Substitutions in a minibinder against a DUF1850 domain-containing protein

The surface this minibinder covered was a patch of beta strands and adjoining loops, mixing aromatic, aliphatic and polar side chains, on a DUF1850 domain-containing protein from Betaproteobacteria. Every structure here was a model, and every effect on binding was predicted from such models rather than measured.

Target sequence: MLCLASGGAKAVLAIASFTLAWQHSVEKIRWEESYRVEAGALVLEEARVQGSGAGIEPPLASVLKDGFWRWQPRQAMPELLLTRSEFTPDYQFCTRDRCQPLAEIVPPAAAVTRLWACDKNMQAN

Starting binder, 64 residues: MIYYLEEIEWWTEASPIEYSVRDKDGNVVYYIYEDRVFDIDGNFVAYRKENLIEVDGEEIELVP

The binder lay on that patch mainly through two loops. The one from Trp10 to Ile17 reached the target's Trp22, Glu33 and the stretch from Gln75 to Thr83, while the one around Gly42 met the target's Gly7, Ala111 and Val112. We'll compare each variant with the working design, meaning the best one up to that point. All substitutions were in the binder.

1. We begin with p.Ala14Phe. This loop alanine rested against the target's Trp22, its backbone hydrogen-bonded to Glu33 and Tyr91. Carrying the phenylalanine, the binder was predicted to bind far worse than the working design. No reliable complex emerged, probably because a space that suited a methyl group could not take a ring.

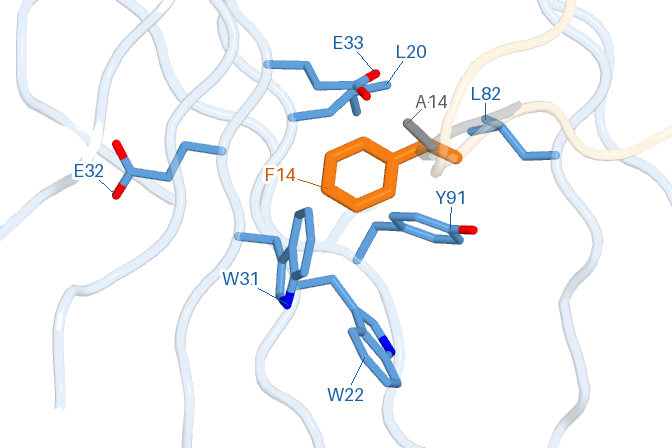
The p.Ala14Phe site with target Trp22, Glu33 and Tyr91, showing the old side chain in gray, the new one in orange and target residues in blue. Dashes in these pictures mark polar contacts in a single prediction; only those that persist from model to model count as bonds in the text.

2. Next came p.Asp41Tyr, at a loop residue that shared a backbone hydrogen bond with the target's Gly7. For this binder, the substitution was predicted to be binding-neutral, and it was not kept. Tyrosine made the same bond, which presumably cared little about the side chain.

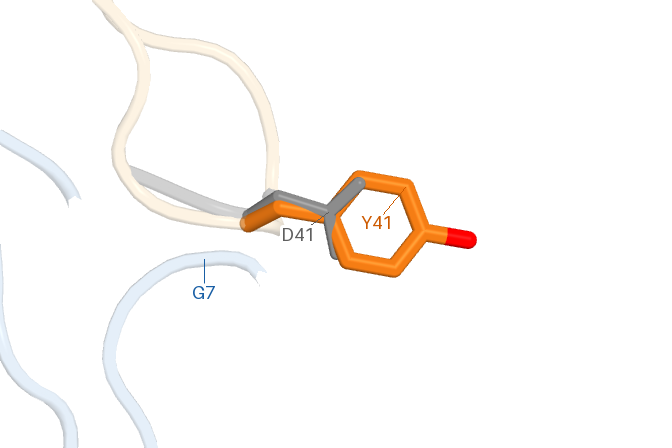
The p.Asp41Tyr site beside target Gly7.

3. This variant paired p.Ala14Leu, against the target's Trp22, with p.Gly42Ala, where glycine bonded backbone to backbone with the target's Ala111 and Val112. Where both were made, predicted affinity fell steeply, and the binder found no dependable placement. Leucine may have crowded position 14, or the loop may have needed glycine's unusual backbone freedom.

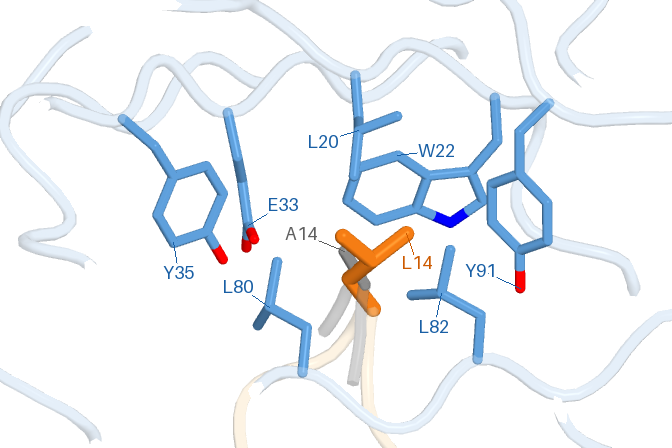
The p.Ala14Leu site among target Trp22, Glu33, Leu80 and Tyr91.

4. Now take p.Ser20Pro, in the binder's second strand, with p.Lys24Glu, in a loop. Neither original residue consistently touched the target. Once these were introduced, the binder was expected to bind far more loosely, and the model could not place it with confidence. Proline lacks the amide hydrogen that strands use for pairing, so it may have disturbed the fold.

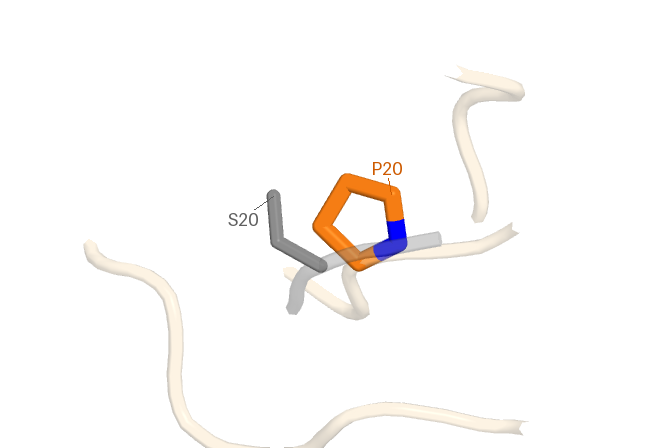
The p.Ser20Pro site, with no target residue near enough to draw.

5. Then p.Lys24Glu was tried alone, reversing a charge that lay clear of the interface. In this variant, the binder's predicted hold on the target was essentially unchanged, so the working design stood. Glutamate made no lasting contact either, which pointed to proline as the trouble in the previous pair.

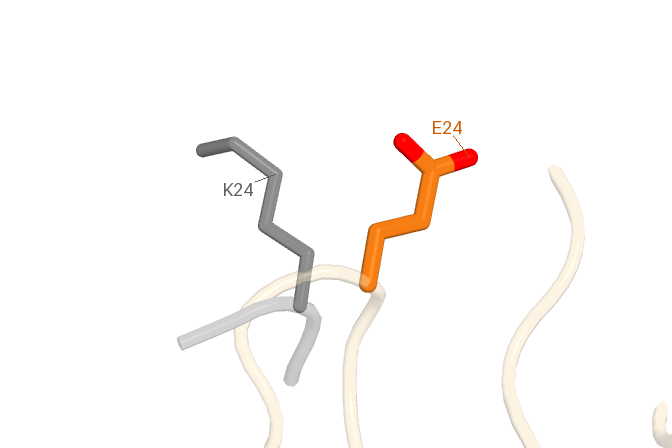
The p.Lys24Glu site, with no target residue in drawing range.

6. Here p.Ile17Val came with p.Glu18Gln. Ile17 leaned on the target's Leu81 and Thr83, while Glu18, in the second strand, had no regular partner. Carrying both, the binder was predicted to bind much like the working design, which stayed in place. Valine kept Leu81 and traded Thr83 for Val112, Gln18 stayed uninvolved, and the binder's Trp10 lost Leu81. A slightly smaller hydrophobic residue apparently served about as well.

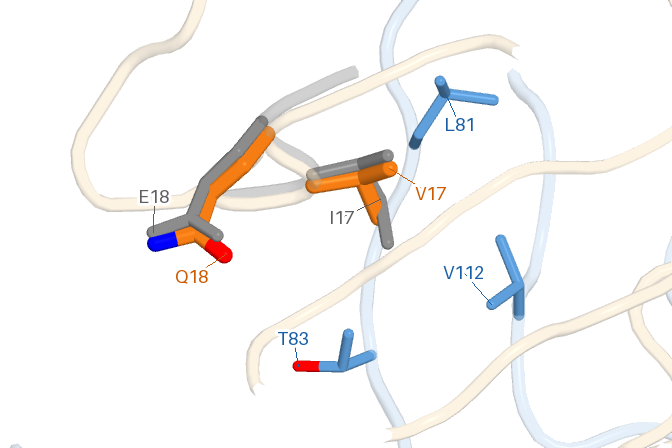
The p.Ile17Val and p.Glu18Gln sites with target Leu81, Thr83 and Val112.

7. Consider p.Thr12Tyr with p.Ile17Trp. Thr12 hydrogen-bonded to the target's Glu33 and Tyr35 and nestled against Leu44 and Met77; Ile17 lay on Leu81 and Thr83. For this binder, the pair was predicted to hinder binding severely, leaving no credible arrangement of the complex. Either large ring could have pushed the loop away, and threonine's well-placed hydroxyl was gone too.

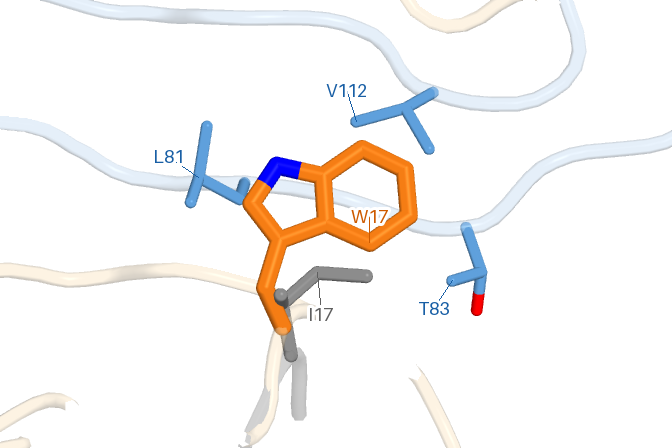
The p.Ile17Trp variant laid onto the earlier design's pose, with target Leu81, Thr83 and Val112.

8. The substitutions p.Ile8Val and p.Asn43Tyr altered loop residues at the rim, where Ile8 grazed the target's Leu81 and Asn43 brushed Ala109 and Ala110. Where these were made, predicted affinity was preserved, and neither was retained. Tyr43 settled against Gly7 and Ala110, and the binder's Pro16 reached Thr83. But Val8 lost touch, Trp10 lost its bond to Gln75, and Ile17 left Thr83, so gains and losses may have cancelled.

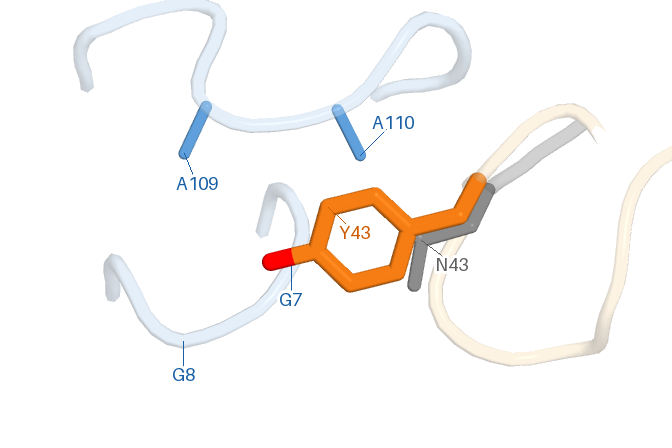
The p.Asn43Tyr site with target Gly7, Ala109 and Ala110.

9. We turn to p.Trp10Tyr with p.Ala14Val. Trp10 covered the target's Met77, Pro78, Glu79 and Leu81, with a backbone bond to Gln75, and Ala14 sat against Trp22. Once both were introduced, the binder was expected to bind much more loosely. No trustworthy complex formed. Given the earlier results at position 14, branched valine was the likelier cause.

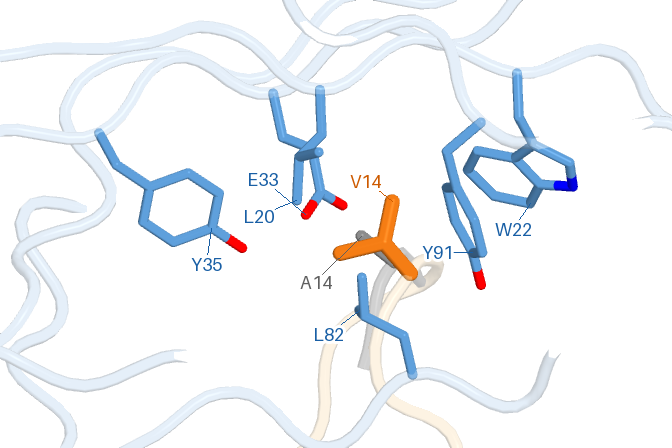
The p.Ala14Val site with target Trp22, Glu33 and Tyr91.

10. This time p.Asp41Tyr, at the backbone link to the target's Gly7, accompanied p.Asn43Phe, at the light contact with Ala109 and Ala110. In this variant, the binder's predicted hold was stronger, and it became the working design. Tyr41 kept the link and Phe43 lay against Gly7 and Ala110, although Trp10 lost Glu79 and Leu81. Such small target residues leave a shallow surface that a flat ring can cover. Since Tyr41 alone had been neutral, Phe43 probably mattered, perhaps in concert with it. Tyr43 had made similar contacts without a net gain, though in different company.

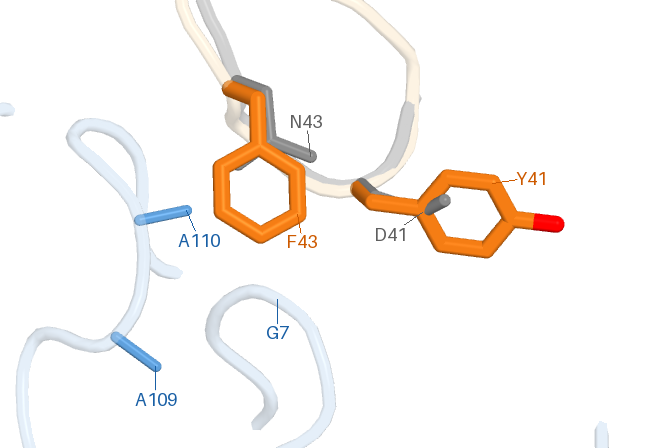
The p.Asp41Tyr and p.Asn43Phe sites with target Gly7, Ala109 and Ala110.

11. Those positions changed again with p.Tyr41Phe and p.Phe43Gln; Tyr41 had bonded to the target's Gly7, and Phe43 had covered Gly7 and Ala110. Carrying the pair, the binder was predicted to bind worse than the working design. Phe41 preserved the backbone bond, but Gln43 touched only Ala110. Losing that ring's coverage was a plausible reason, though Tyr41's hydroxyl was removed as well.

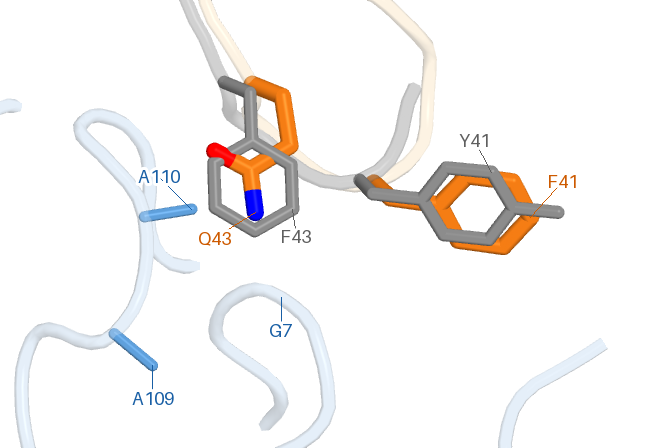
The p.Tyr41Phe and p.Phe43Gln sites with target Gly7, Ala109 and Ala110.

12. With p.Ala14Arg and p.Gly42Arg, arginine replaced the alanine by the target's Trp22 and the glycine bonded to Ala111 and Val112. For this binder, the combination was predicted to hinder binding badly, and no convincing complex was found. Both sites brought the backbone close to the target, likely leaving little room for a long, charged side chain.

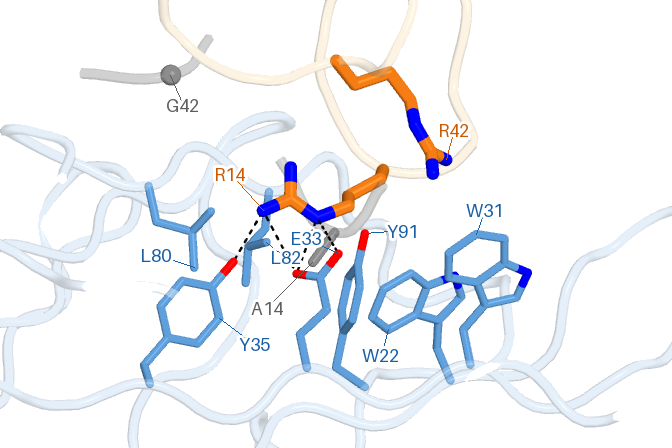
The p.Ala14Arg and p.Gly42Arg sites, with target residues including Trp22, Glu33 and Tyr91.

13. Next were p.Thr12Ile and p.Phe43Met. Thr12 supplied hydrogen bonds to the target's Glu33 and Tyr35, and Phe43 covered Gly7 and Ala110. Where both were made, computed affinity dropped sharply, and the binder's position became uncertain. Isoleucine is branched like threonine but has no hydroxyl, so it may have stranded those polar partners. Methionine's share could not be separated.

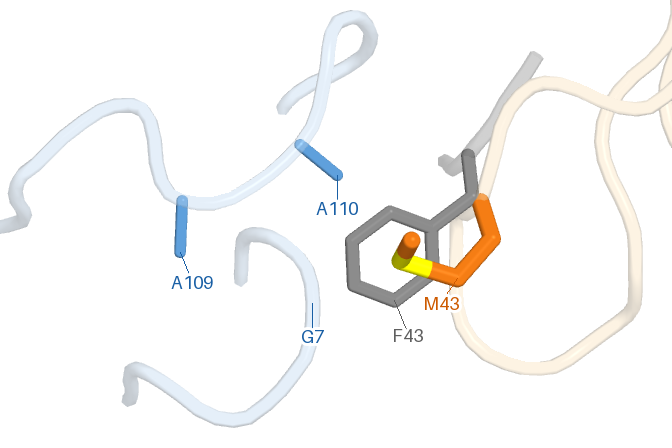
The p.Phe43Met variant laid onto the earlier design's pose, with target Gly7, Ala109 and Ala110.

14. Both p.Ile8Leu and p.Tyr31Lys concerned the target's Leu81, which Ile8 skimmed and Tyr31, in the third strand, pressed against. Once they were introduced, the binder was expected to bind more loosely. Leu8 still skimmed Leu81, and Lys31 touched it while forming a salt bridge with Glu79, but Ile17 lost Thr83. An exposed salt bridge often gains little against water, and perhaps it could not make up for the ring.

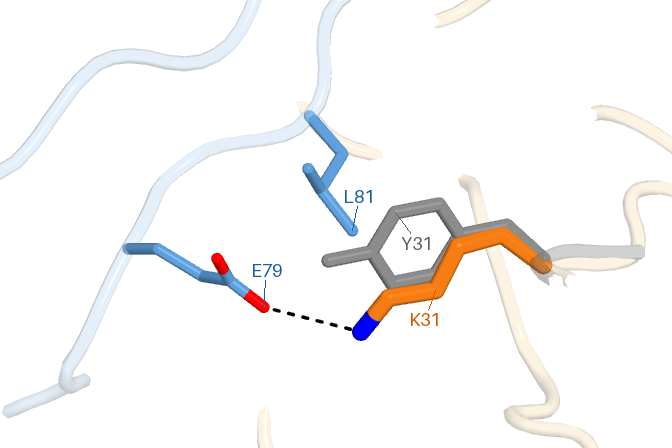
The p.Tyr31Lys site with target Glu79 and Leu81.

15. Then p.Ile8Glu, at the edge of the target's Leu81, joined p.Phe38Tyr, where a fourth-strand ring rested on Ala111 and Val112. In this variant, the binder's predicted hold was weaker. Tyr38 kept both partners, Glu8 had none, Trp10 regained Glu79, and Tyr31 hydrogen-bonded to it. The contacts did not explain the decline, though added polarity near hydrophobic surface may have carried a cost.

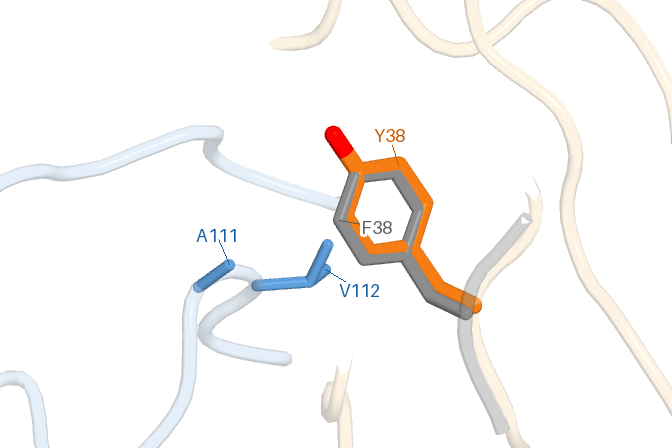
The p.Phe38Tyr site with target Ala111 and Val112.

16. Now consider p.Trp11Tyr with p.Tyr33Leu. The loop residue Trp11 had no consistent target contact, and Tyr33, in the third strand, lay against the target's Thr83. Carrying both, the binder was predicted to bind better, and this became the working design. Tyr11 only grazed Gln75, Leu33 only grazed Thr83, and Ile17 lost Thr83. Those contacts offered no clear explanation, and neither substitution could be credited alone.

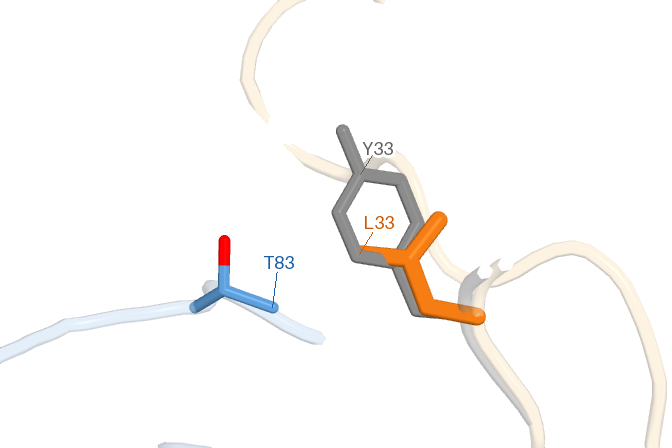
The p.Tyr33Leu site beside target Thr83.

17. We come to p.Glu13Arg with p.Ser15Val. Glu13 lay against the target's Trp22 and Trp31, its backbone bonded to Glu33; Ser15 touched Leu80 and hydrogen-bonded to Leu81's backbone. For this binder, the pair was predicted to hinder binding greatly, and no reliable placement remained. Valine could not supply serine's hydroxyl, and arginine changed both length and charge, so either might have unseated the loop.

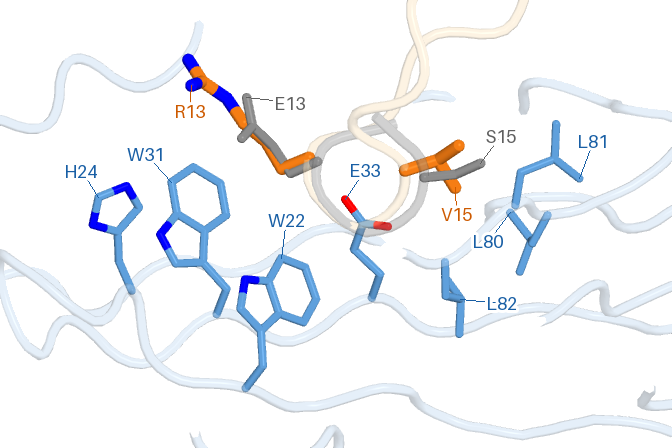
The p.Glu13Arg and p.Ser15Val sites with target Trp22, Trp31, Glu33, Leu80 and Leu81.

18. Here p.Trp10Tyr stood alone, replacing a ring that, in the working design's model, spanned the target's Met77, Pro78, Glu79 and Leu81. Where it was made, predicted affinity was preserved, and tryptophan stayed. Tyrosine covered Gln75, Met77, Pro78 and Glu79 and hydrogen-bonded to Glu79, while the binder's Pro16 reached Thr83. Either ring seemed adequate, which strengthened the case against Val14 in variant 9.

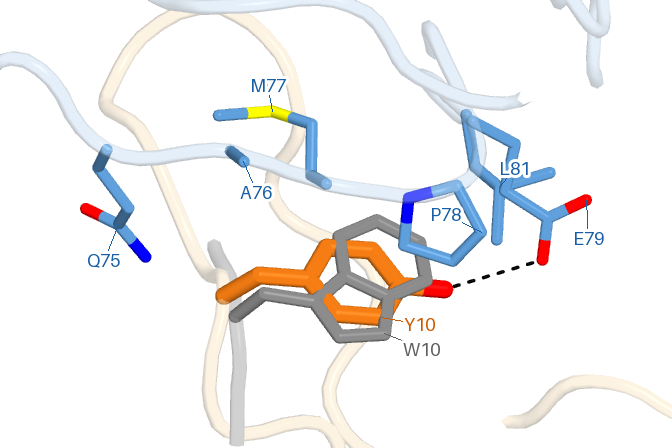
The p.Trp10Tyr site with target Gln75, Met77, Pro78, Glu79 and Leu81.

19. The substitution p.Ser20Tyr returned to the second strand, where serine had no steady hold on the target. Once tyrosine was introduced, the binder was predicted to bind more tightly, and it became the working design. Tyr20 lay against the target's Glu79 and hydrogen-bonded to it. Unlike proline, tyrosine suits a strand, and it apparently had the reach that serine lacked.

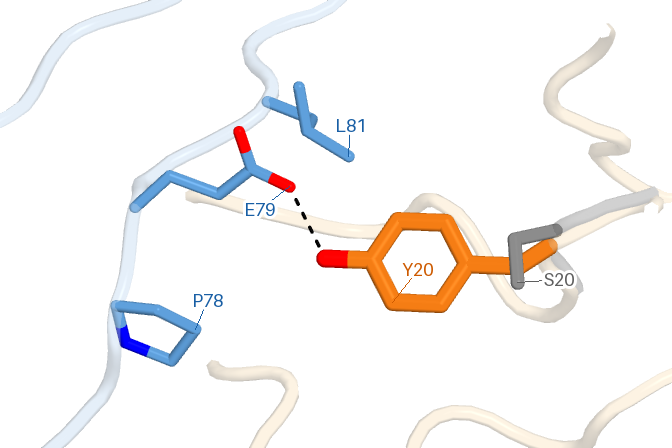
The p.Ser20Tyr site with target Pro78, Glu79 and Leu81.

That variant was the best overall. It carried p.Trp11Tyr, p.Ser20Tyr, p.Tyr33Leu, p.Asp41Tyr and p.Asn43Phe, and was predicted to bind far better than the starting design, with a confidently modelled interface.

Final binder: MIYYLEEIEWYTEASPIEYYVRDKDGNVVYYILEDRVFDIYGFFVAYRKENLIEVDGEEIELVP

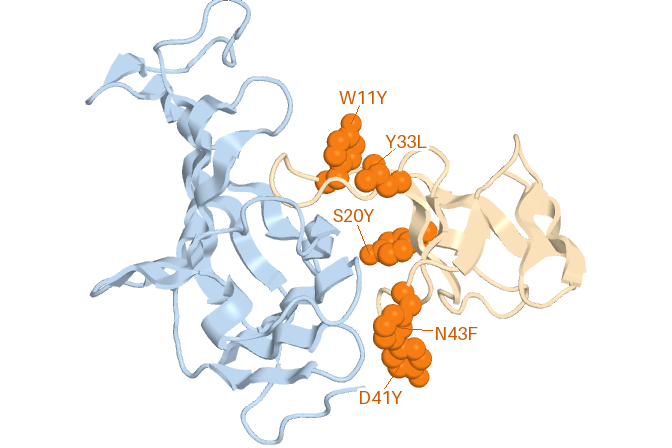
The whole final complex, with the target pale blue, the binder pale orange and side chains that differ from the start as orange spheres.

So what did this target want? The predictions favored leaving the center of the binder's main contact loop intact: a tiny Ala14 against the target's Trp22, Glu13 along Trp22 and Trp31, and small hydroxyl-bearing residues, Thr12 for Glu33 and Tyr35 and Ser15 for Leu81's backbone. They also favored Gly42 beside the target's Ala111 and Val112. Of these positions, only 14 was changed on its own, so the others rested on paired substitutions and modelled contacts.

Around that center, the predictions favored rings and modest hydrophobic groups on the binder: tryptophan or tyrosine at 10 over the target's Met77 and Pro78, isoleucine or valine at 17 and tyrosine at 31 on Leu81, and phenylalanine at 38 on Ala111 and Val112. The gains came with phenylalanine at 43 over Gly7 and Ala110, accompanied by Tyr41; with the unexplained pairing of Tyr11 and Leu33; and, most cleanly, with tyrosine at 20 reaching Glu79. The predictions argued against enlarging position 14, putting proline at 20, and, less certainly, adding bulk at 42 or giving up the hydroxyls at 12 and 15.